A lysine with an arginine close beside it sits at the middle of this binding site, between a strongly basic patch and a stretch of small, mostly nonpolar side chains. It belongs to a Pseudomonadota protein annotated as "phosphogluconate dehydrogenase NAD-binding putative C-terminal domain-containing protein", our target for a 93-residue minibinder. All the structures and binding effects here are computed, not measured.

The target sequence: MLLGGVRANALARALTDWGMDAKVVSDRIGVASAIKMCRSVMIKGLEALVIESYSTARAYGVEDHVLPTLQETFPGIDWSAQGAYFFSRVAQHGQRRAEEMRESAHTVREAGFEPFMAAAIAEKQQWVADQAKAGVLAGVPKGAPWQAYADALLAAGKP

The starting binder: SNLREEYEAELDRIVARIEAATEPDGPGDRAARRFLRKVRRARRRSKRKVAKIAEKYGDDDDPDDRMDAKIDYEIVVLELYLPIILEAQELLN

Predicted starting complex, target first:
Amino acid sequence: MLLGGVRANALARALTDWGMDAKVVSDRIGVASAIKMCRSVMIKGLEALVIESYSTARAYGVEDHVLPTLQETFPGIDWSAQGAYFFSRVAQHGQRRAEEMRESAHTVREAGFEPFMAAAIAEKQQWVADQAKAGVLAGVPKGAPWQAYADALLAAGKP
Amino acid sequence: SNLREEYEAELDRIVARIEAATEPDGPGDRAARRFLRKVRRARRRSKRKVAKIAEKYGDDDDPDDRMDAKIDYEIVVLELYLPIILEAQELLN
């Protein structure tokens, strides 16, 4: 269980420390939110990177060279299966992901960093959501390989 | 058991202790009634927020969405229940 890394032990301590104030409550909420936002940058960032990288590789016809190199460098990930999963998740939930990434960008800025990546991720997620709303992905069946998604997005014809 | 269930159970125990220690029209009755109203409001707000979280993530059995939802549920508990529990500690002392 994550509550800024806090678990039942932290709750028991709070119940014992009878003077706990609103600042401690606010700090714990802030930690839990930060954990979620930092996690979102990585997870939704990988989705956006895969969509951009694989679709570009598909457009040049080089995916059979690119994906094996990813597999060699990161052997603990099934990049073909991960690609299909990431494309399908953004196709289904891209609007929510884009909104979450805008919130994450705010968190990154509050930490003192310009959120170049979080903002770019939000734009990519939004673009896929817009394509889905326009019906571009309607012909892609459930369980389709990543290439089916990429081909549909490329046929929509726009960077 | 998830964290929200644990906090709900703790609130139940606190309410029971307050009700047992307070007589109608006795000392502290007004303060106890005020506190119990806060608890009822927090539970209503919690139910609404939990329903919105469930709607946001739908019925999709996705491990990533489940983790996001779990964190969102935890935030609800911290926002609405933890302050009530802290207040109860002072009231019962």

The binder's third helix lies along the site. Aspartates in and just before it face the target's Lys36, Arg39, Lys44, Arg89, Arg96 and Arg97, while its isoleucines and leucines cover the target's Val25, Ile29 and Ala32. Each mutant is compared with its parent, the best design so far.

How do Y7F and Q89E together change binding? Neither Tyr7 nor Gln89 of the binder has a steady contact with the target. The pair erodes predicted binding. Phe7 settles against the target's Trp18 and Glu89 against its Leu2, Val6 and Leu15, but the binder shifts and its Asp64 loses a salt bridge to the target's Arg97. The new peripheral packing may not repay that disturbance.

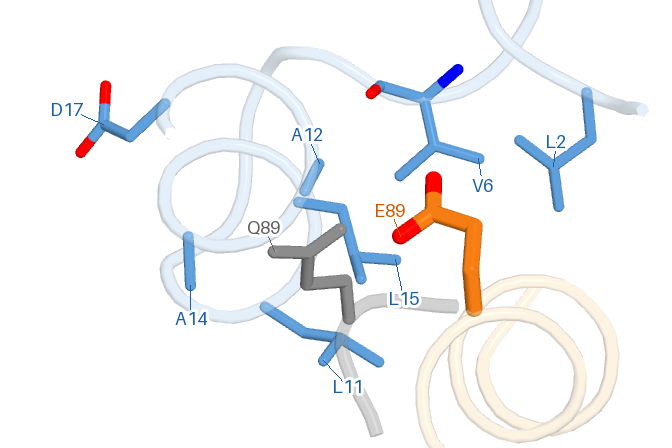
Q89E near the target's Leu2, Val6 and Leu15, with the old side chain in gray, the new one in orange and target residues in blue. In every panel, a dashed line is a polar contact in that particular model; the text counts only contacts that most of the models share.

Is N93S harmful or helpful? Asn93 ends the binder chain and makes no lasting contact with the target. Neither, apparently: predicted binding stays about the same. Serine finds no partner either, as one might expect of a small polar swap at a chain end, and the parent is kept.

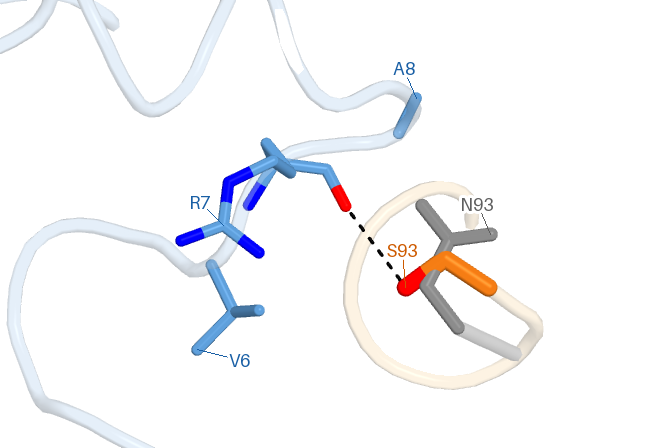
N93S near the target's Val6, Arg7 and Ala8, with the old binder laid onto the new pose.

Would a mutant with D60E, K70E and L78Q lose its grip? The binder's Asp60 forms a salt bridge with the target's Arg89 and a hydrogen bond with its His93. Binder Lys70 has no steady partner, and Leu78 rests on the target's Arg28 and Ile29. Yes, the predicted grip loosens greatly, and no reliable bound arrangement emerges. Lengthening the aspartate or making the leucine polar could each be costly, but the effects can't be separated.

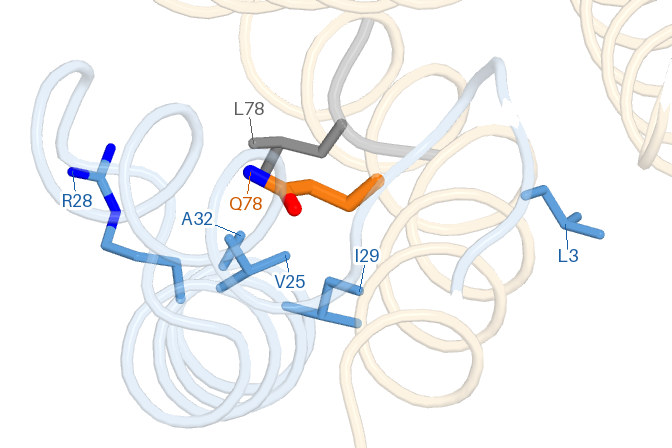
L78Q among the target's Val25, Arg28, Ile29 and Ala32.

Does combining D65I, K70D and E74R improve binding, or is it a liability? Of these binder residues, only Asp65 steadily engages the target, pairing with its Arg89 and Arg96. It's a severe predicted liability, leaving the binder's placement uncertain. Putting a greasy side chain between arginines is a plausible cause, though the two charge reversals may contribute.

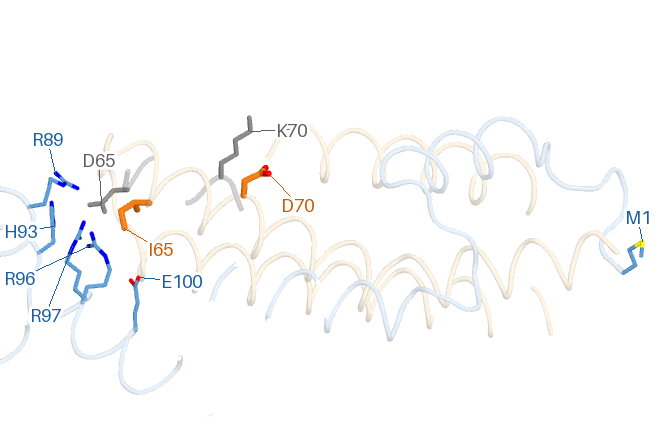
D65I and K70D with the target's Arg89, His93, Arg96 and Arg97.

Can I order Y7W with K70N without worrying about losing binding? The binder's Tyr7 and Lys70 both lack a regular partner on the target. No, binding is expected to drop. Trp7 leans on the target's Trp18, Asn70 stays free, and the binder moves. Again, reaching Trp18 from this position comes with a shift and no net gain, although neither attempt isolates the mutation.

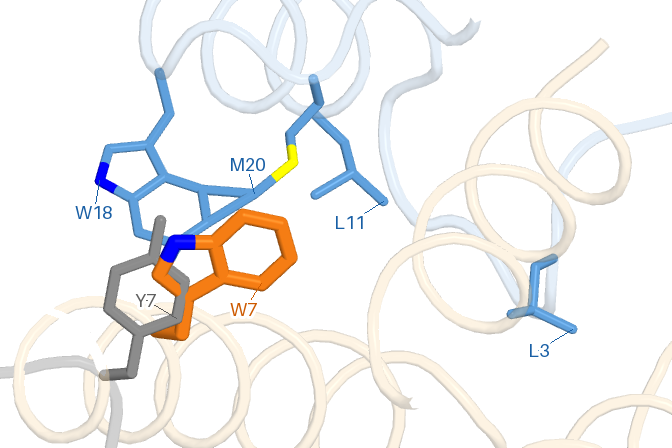
Y7W near the target's Leu3, Leu11, Trp18 and Met20.

How does D65Y plus I85V compare with the parent? The binder's Asp65 bridges the target's Arg89 and Arg96, while its Ile85 has no steady contact. The mutant is predicted to underperform. Tyr65 nestles among the target's Arg89, His93, Arg96 and Arg97, hydrogen bonding to the last two, and the binder shifts, with Val85 unengaged. Those bonds probably cannot replace a negative charge in such a positive spot.

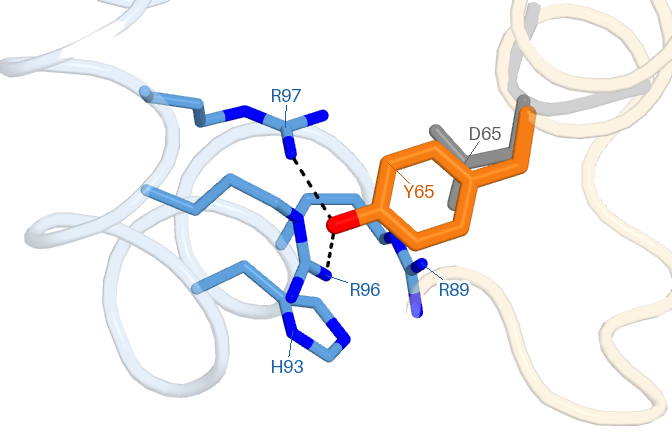
D65Y among the target's Arg89, His93, Arg96 and Arg97, with the old binder laid onto the new pose.

What does Y57I do to binding? Tyr57, on the binder's second helix, hydrogen bonds to the target's Lys36 and lies against its Arg96. The mutation sharply erodes predicted binding, and no convincing complex forms. Isoleucine likely lacks both the reach and the polar tip this position needs.

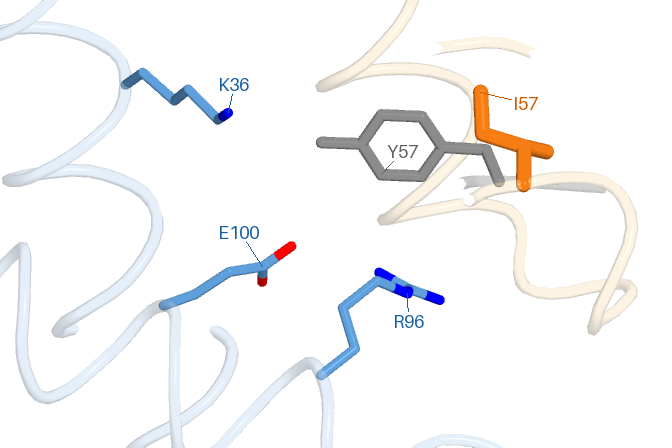
Y57I near the target's Lys36, Arg96 and Glu100, with the mutant laid onto the parent's pose.

Is the trio E79K, L82D and E90Y harmful or helpful? The binder's Leu82 sits on the target's Val25, while its Glu79 and Glu90 just graze the target's Ile29 and Trp18, respectively. Harmful, according to the prediction. Asp82 stays on Val25 and pairs with the target's Arg28, Tyr90 meets Trp18, and Lys79 still only brushes Ile29. The binder shifts, breaking its Asp64 bridge to the target's Arg97. Pressing a charge against valine may cost more than the new salt bridge returns.

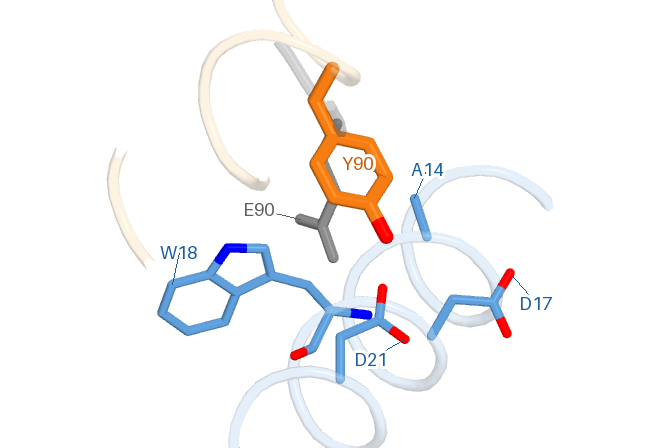
E90Y near the target's Ala14, Asp17, Trp18 and Asp21.

If L78R were made alone, would the binder lose grip? Its Leu78 lies against the target's Arg28 and Ile29. Yes, the modelled grip loosens drastically, with no trustworthy placement. An arginine here probably spoils nonpolar packing while bringing a like charge up to Arg28.

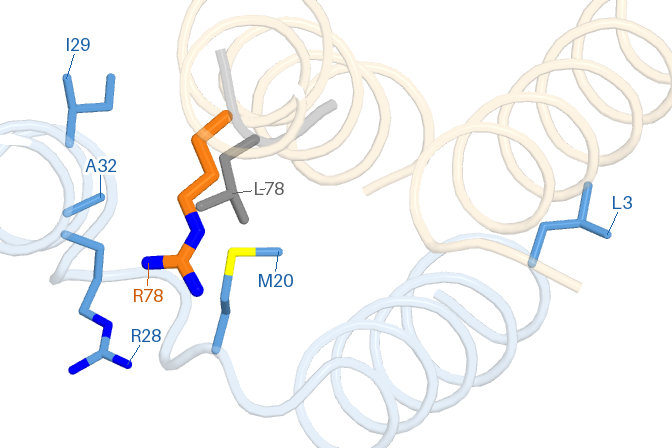
L78R near the target's Met20, Arg28, Ile29 and Ala32.

Does pairing P63D with L78R improve binding, or is it a liability? The binder's Pro63 skims the target's Arg39, and its Leu78 covers the target's Arg28 and Ile29. The pair is a major predicted liability, again without a dependable complex. An extra acid near the basic patch apparently cannot make up for arginine at position 78.

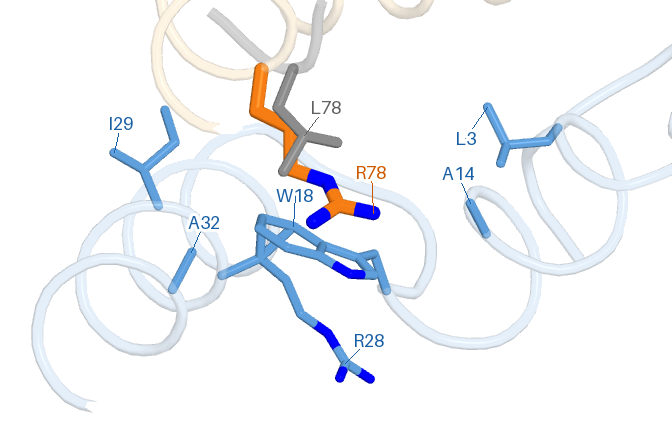
L78R near the target's Trp18, Arg28, Ile29 and Ala32.

Could I order M67E with E79R and expect to keep binding? The binder's Met67 lies along the target's Arg39, and its Glu79 hardly reaches the target's Ile29. Yes, binding is predicted to improve, and this mutant becomes the parent. Glu67 keeps the packing against Arg39, without a salt bridge, and Arg79 now rests on Ile29. As the binder shifts, its Asp64 loses the bridge to the target's Arg97 but escapes the like charge of the target's Glu47. Better charge matching and the arginine's long nonpolar stem could both help.

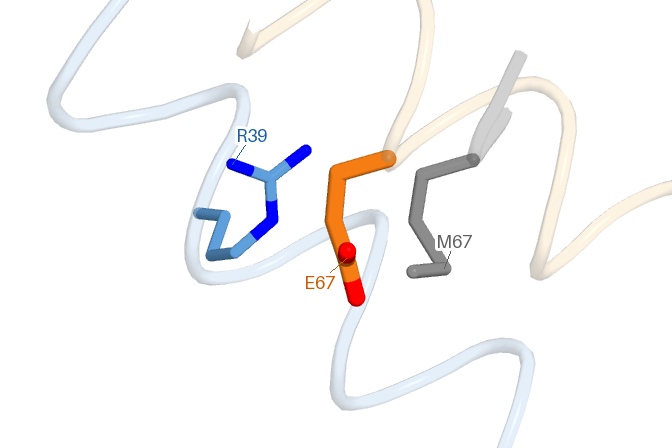
M67E beside the target's Arg39.

How does Y81Q measure up against this new parent? The binder's Tyr81 has no consistent contact with the target here. The mutant is expected to underperform. Gln81 makes no steady contact either, but the binder moves and its Asp64 loses a salt bridge to the target's Lys44. The ring may help position the helix indirectly.

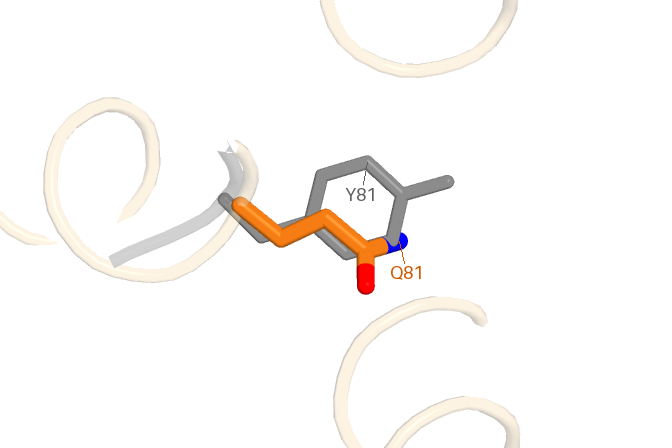
Y81Q, with the old binder laid onto the new pose and no target residue close enough to draw.

How do D60Q and I75W change binding? The binder's Asp60 holds the target's Arg89 and His93, and its Ile75 fits against the target's Ala32 and Ser33. Predicted binding erodes badly, and the binder has no clear seat. Tryptophan may be too large for such a close approach, and glutamine gives up the charge that suits Arg89. Either could be responsible.

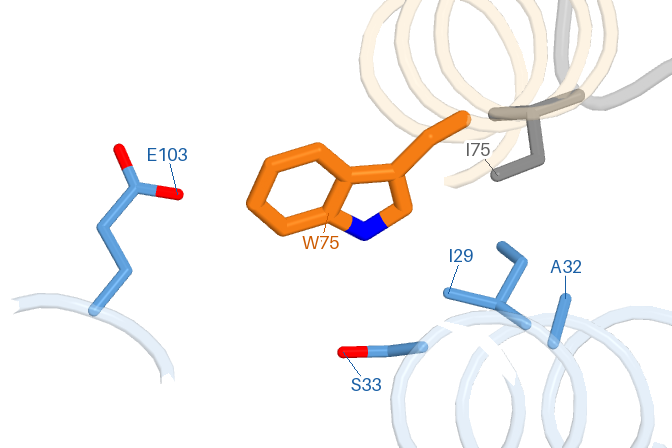
I75W near the target's Ile29, Ala32, Ser33 and Glu103.

Is D72Q harmful or helpful? The binder's Asp72 forms a salt bridge with the target's central Lys36. Helpful, the prediction says, so it joins M67E and E79R in the parent. Gln72 lies against Lys36, and the binder resettles, bringing Leu3, Tyr7 and Leu11 of its first helix onto the target's Arg28, Val25 and Trp18. Binder Lys56 also moves clear of Lys36's like charge, though Asp64 loses its bridge to the target's Lys44. The broader packing seems to outweigh the lost charge pairs.

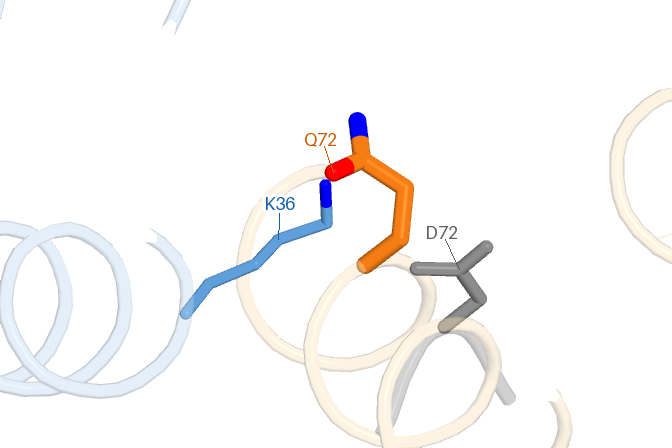
D72Q beside the target's Lys36.

Would a mutant carrying I53V, L82F and E90K lose grip? The binder's Leu82 now touches the target's Ala22 and Val25, while its Ile53 and Glu90 have no steady partners. No, the predicted grip tightens, and all three mutations pass into the parent. Phe82 keeps those contacts and extends to the target's Ser26 and Ile29, although some first-helix packing is lost. Val53 and Lys90 stay off the target, so the larger ring is the likeliest contributor, but it isn't tested alone.

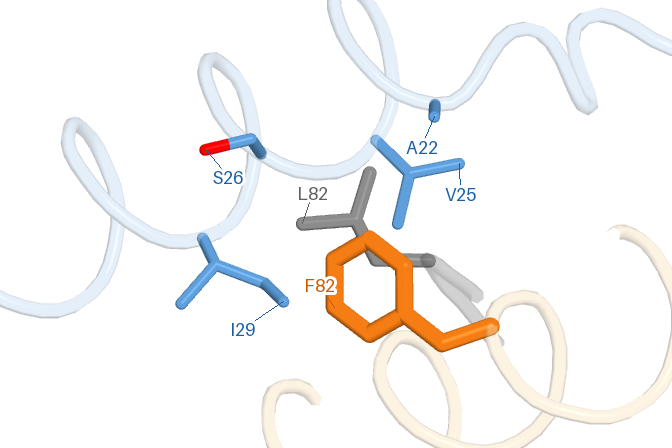
L82F with the target's Ala22, Val25, Ser26 and Ile29.

Does I71M improve binding, or is it a liability? The binder's Ile71 sits against the target's Ala32 and Lys36. It's a large predicted liability. Met71 keeps Lys36 but trades Ala32 for the target's Ile35 and Arg39, and binder Asp64 comes away from the target's Ile43. Compact, branched isoleucine probably fills this spot better than a long, flexible chain.

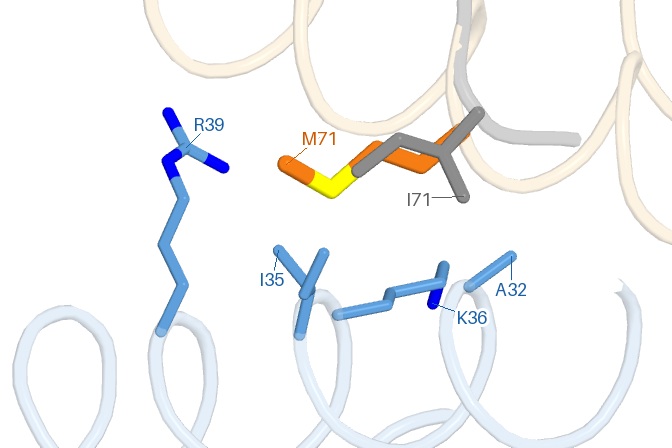
I71M among the target's Ala32, Ile35, Lys36 and Arg39.

Can I order Y57F without risking binding? In this parent, Tyr57 lies on the target's Arg96 and hydrogen bonds to its Glu100. No, binding is expected to fall steeply. Phe57 still touches both residues but cannot make the hydrogen bond. Since only the hydroxyl is removed, that group looks important, which also fits the result for Y57I.

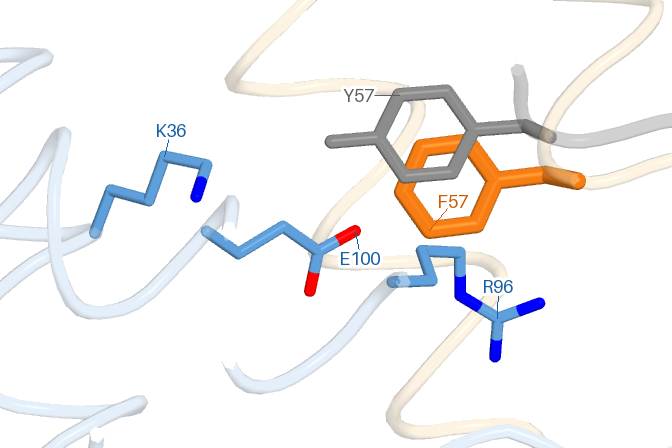
Y57F near the target's Lys36, Arg96 and Glu100.

How does Y73M fare against the parent? Tyr73, on the binder's third helix, has no steady contact with the target. The mutant is predicted to underperform by a wide margin. Met73 has none either, and the contacts gained elsewhere don't explain the drop. The tyrosine may support the binder's own fold.

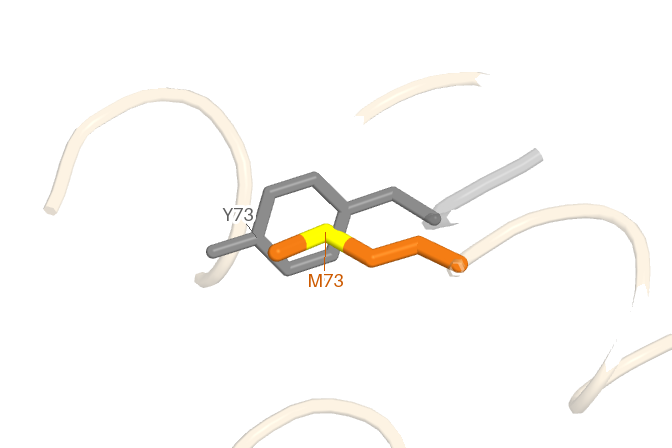
Y73M, with no target residue close enough to draw.

The best design carries I53V, M67E, D72Q, E79R, L82F and E90K. It is predicted to bind far better than the starting binder, with a confidently modelled interface.

Its sequence: SNLREEYEAELDRIVARIEAATEPDGPGDRAARRFLRKVRRARRRSKRKVAKVAEKYGDDDDPDDREDAKIQYEIVVLRLYFPIILEAQKLLN

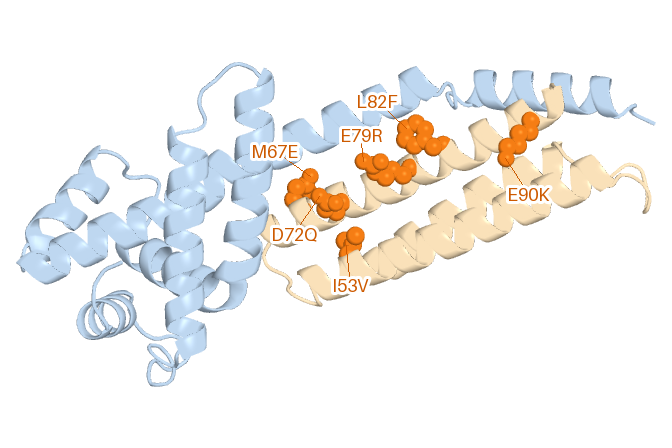
The final complex, with the target in pale blue, the binder in pale orange and side chains that differ from the start as orange spheres.

So what does this target want? At its basic patch, the predictions favor acidic binder residues: Asp60 and Asp65 facing the target's Arg89 and its neighbors, and Asp64, Glu67 and Asp68 around its Arg39. Every mutant that replaces Asp60 or Asp65 fares worse, though always alongside other mutations. Not every charge needs pairing, since neutral glutamine at binder position 72 is preferred to aspartate against the target's Lys36. Binder position 57 calls for tyrosine, with its ring on the target's Arg96 and its hydroxyl available for a hydrogen bond.

Along the target's stretch from Ala22 to Ser33, the predictions favor well-fitted nonpolar packing from the binder's Ile71, Ile75, Leu78 and Phe82, with Arg79 lying alongside. They argue against methionine at 71 and arginine at 78 and, less directly, against great bulk at 75, glutamine at 78 and an acid at 82. They also favor keeping the binder's Tyr81, which ends up on the target's Met20 and Val25, and its Tyr73: a residue with no steady target contact is not necessarily free to change.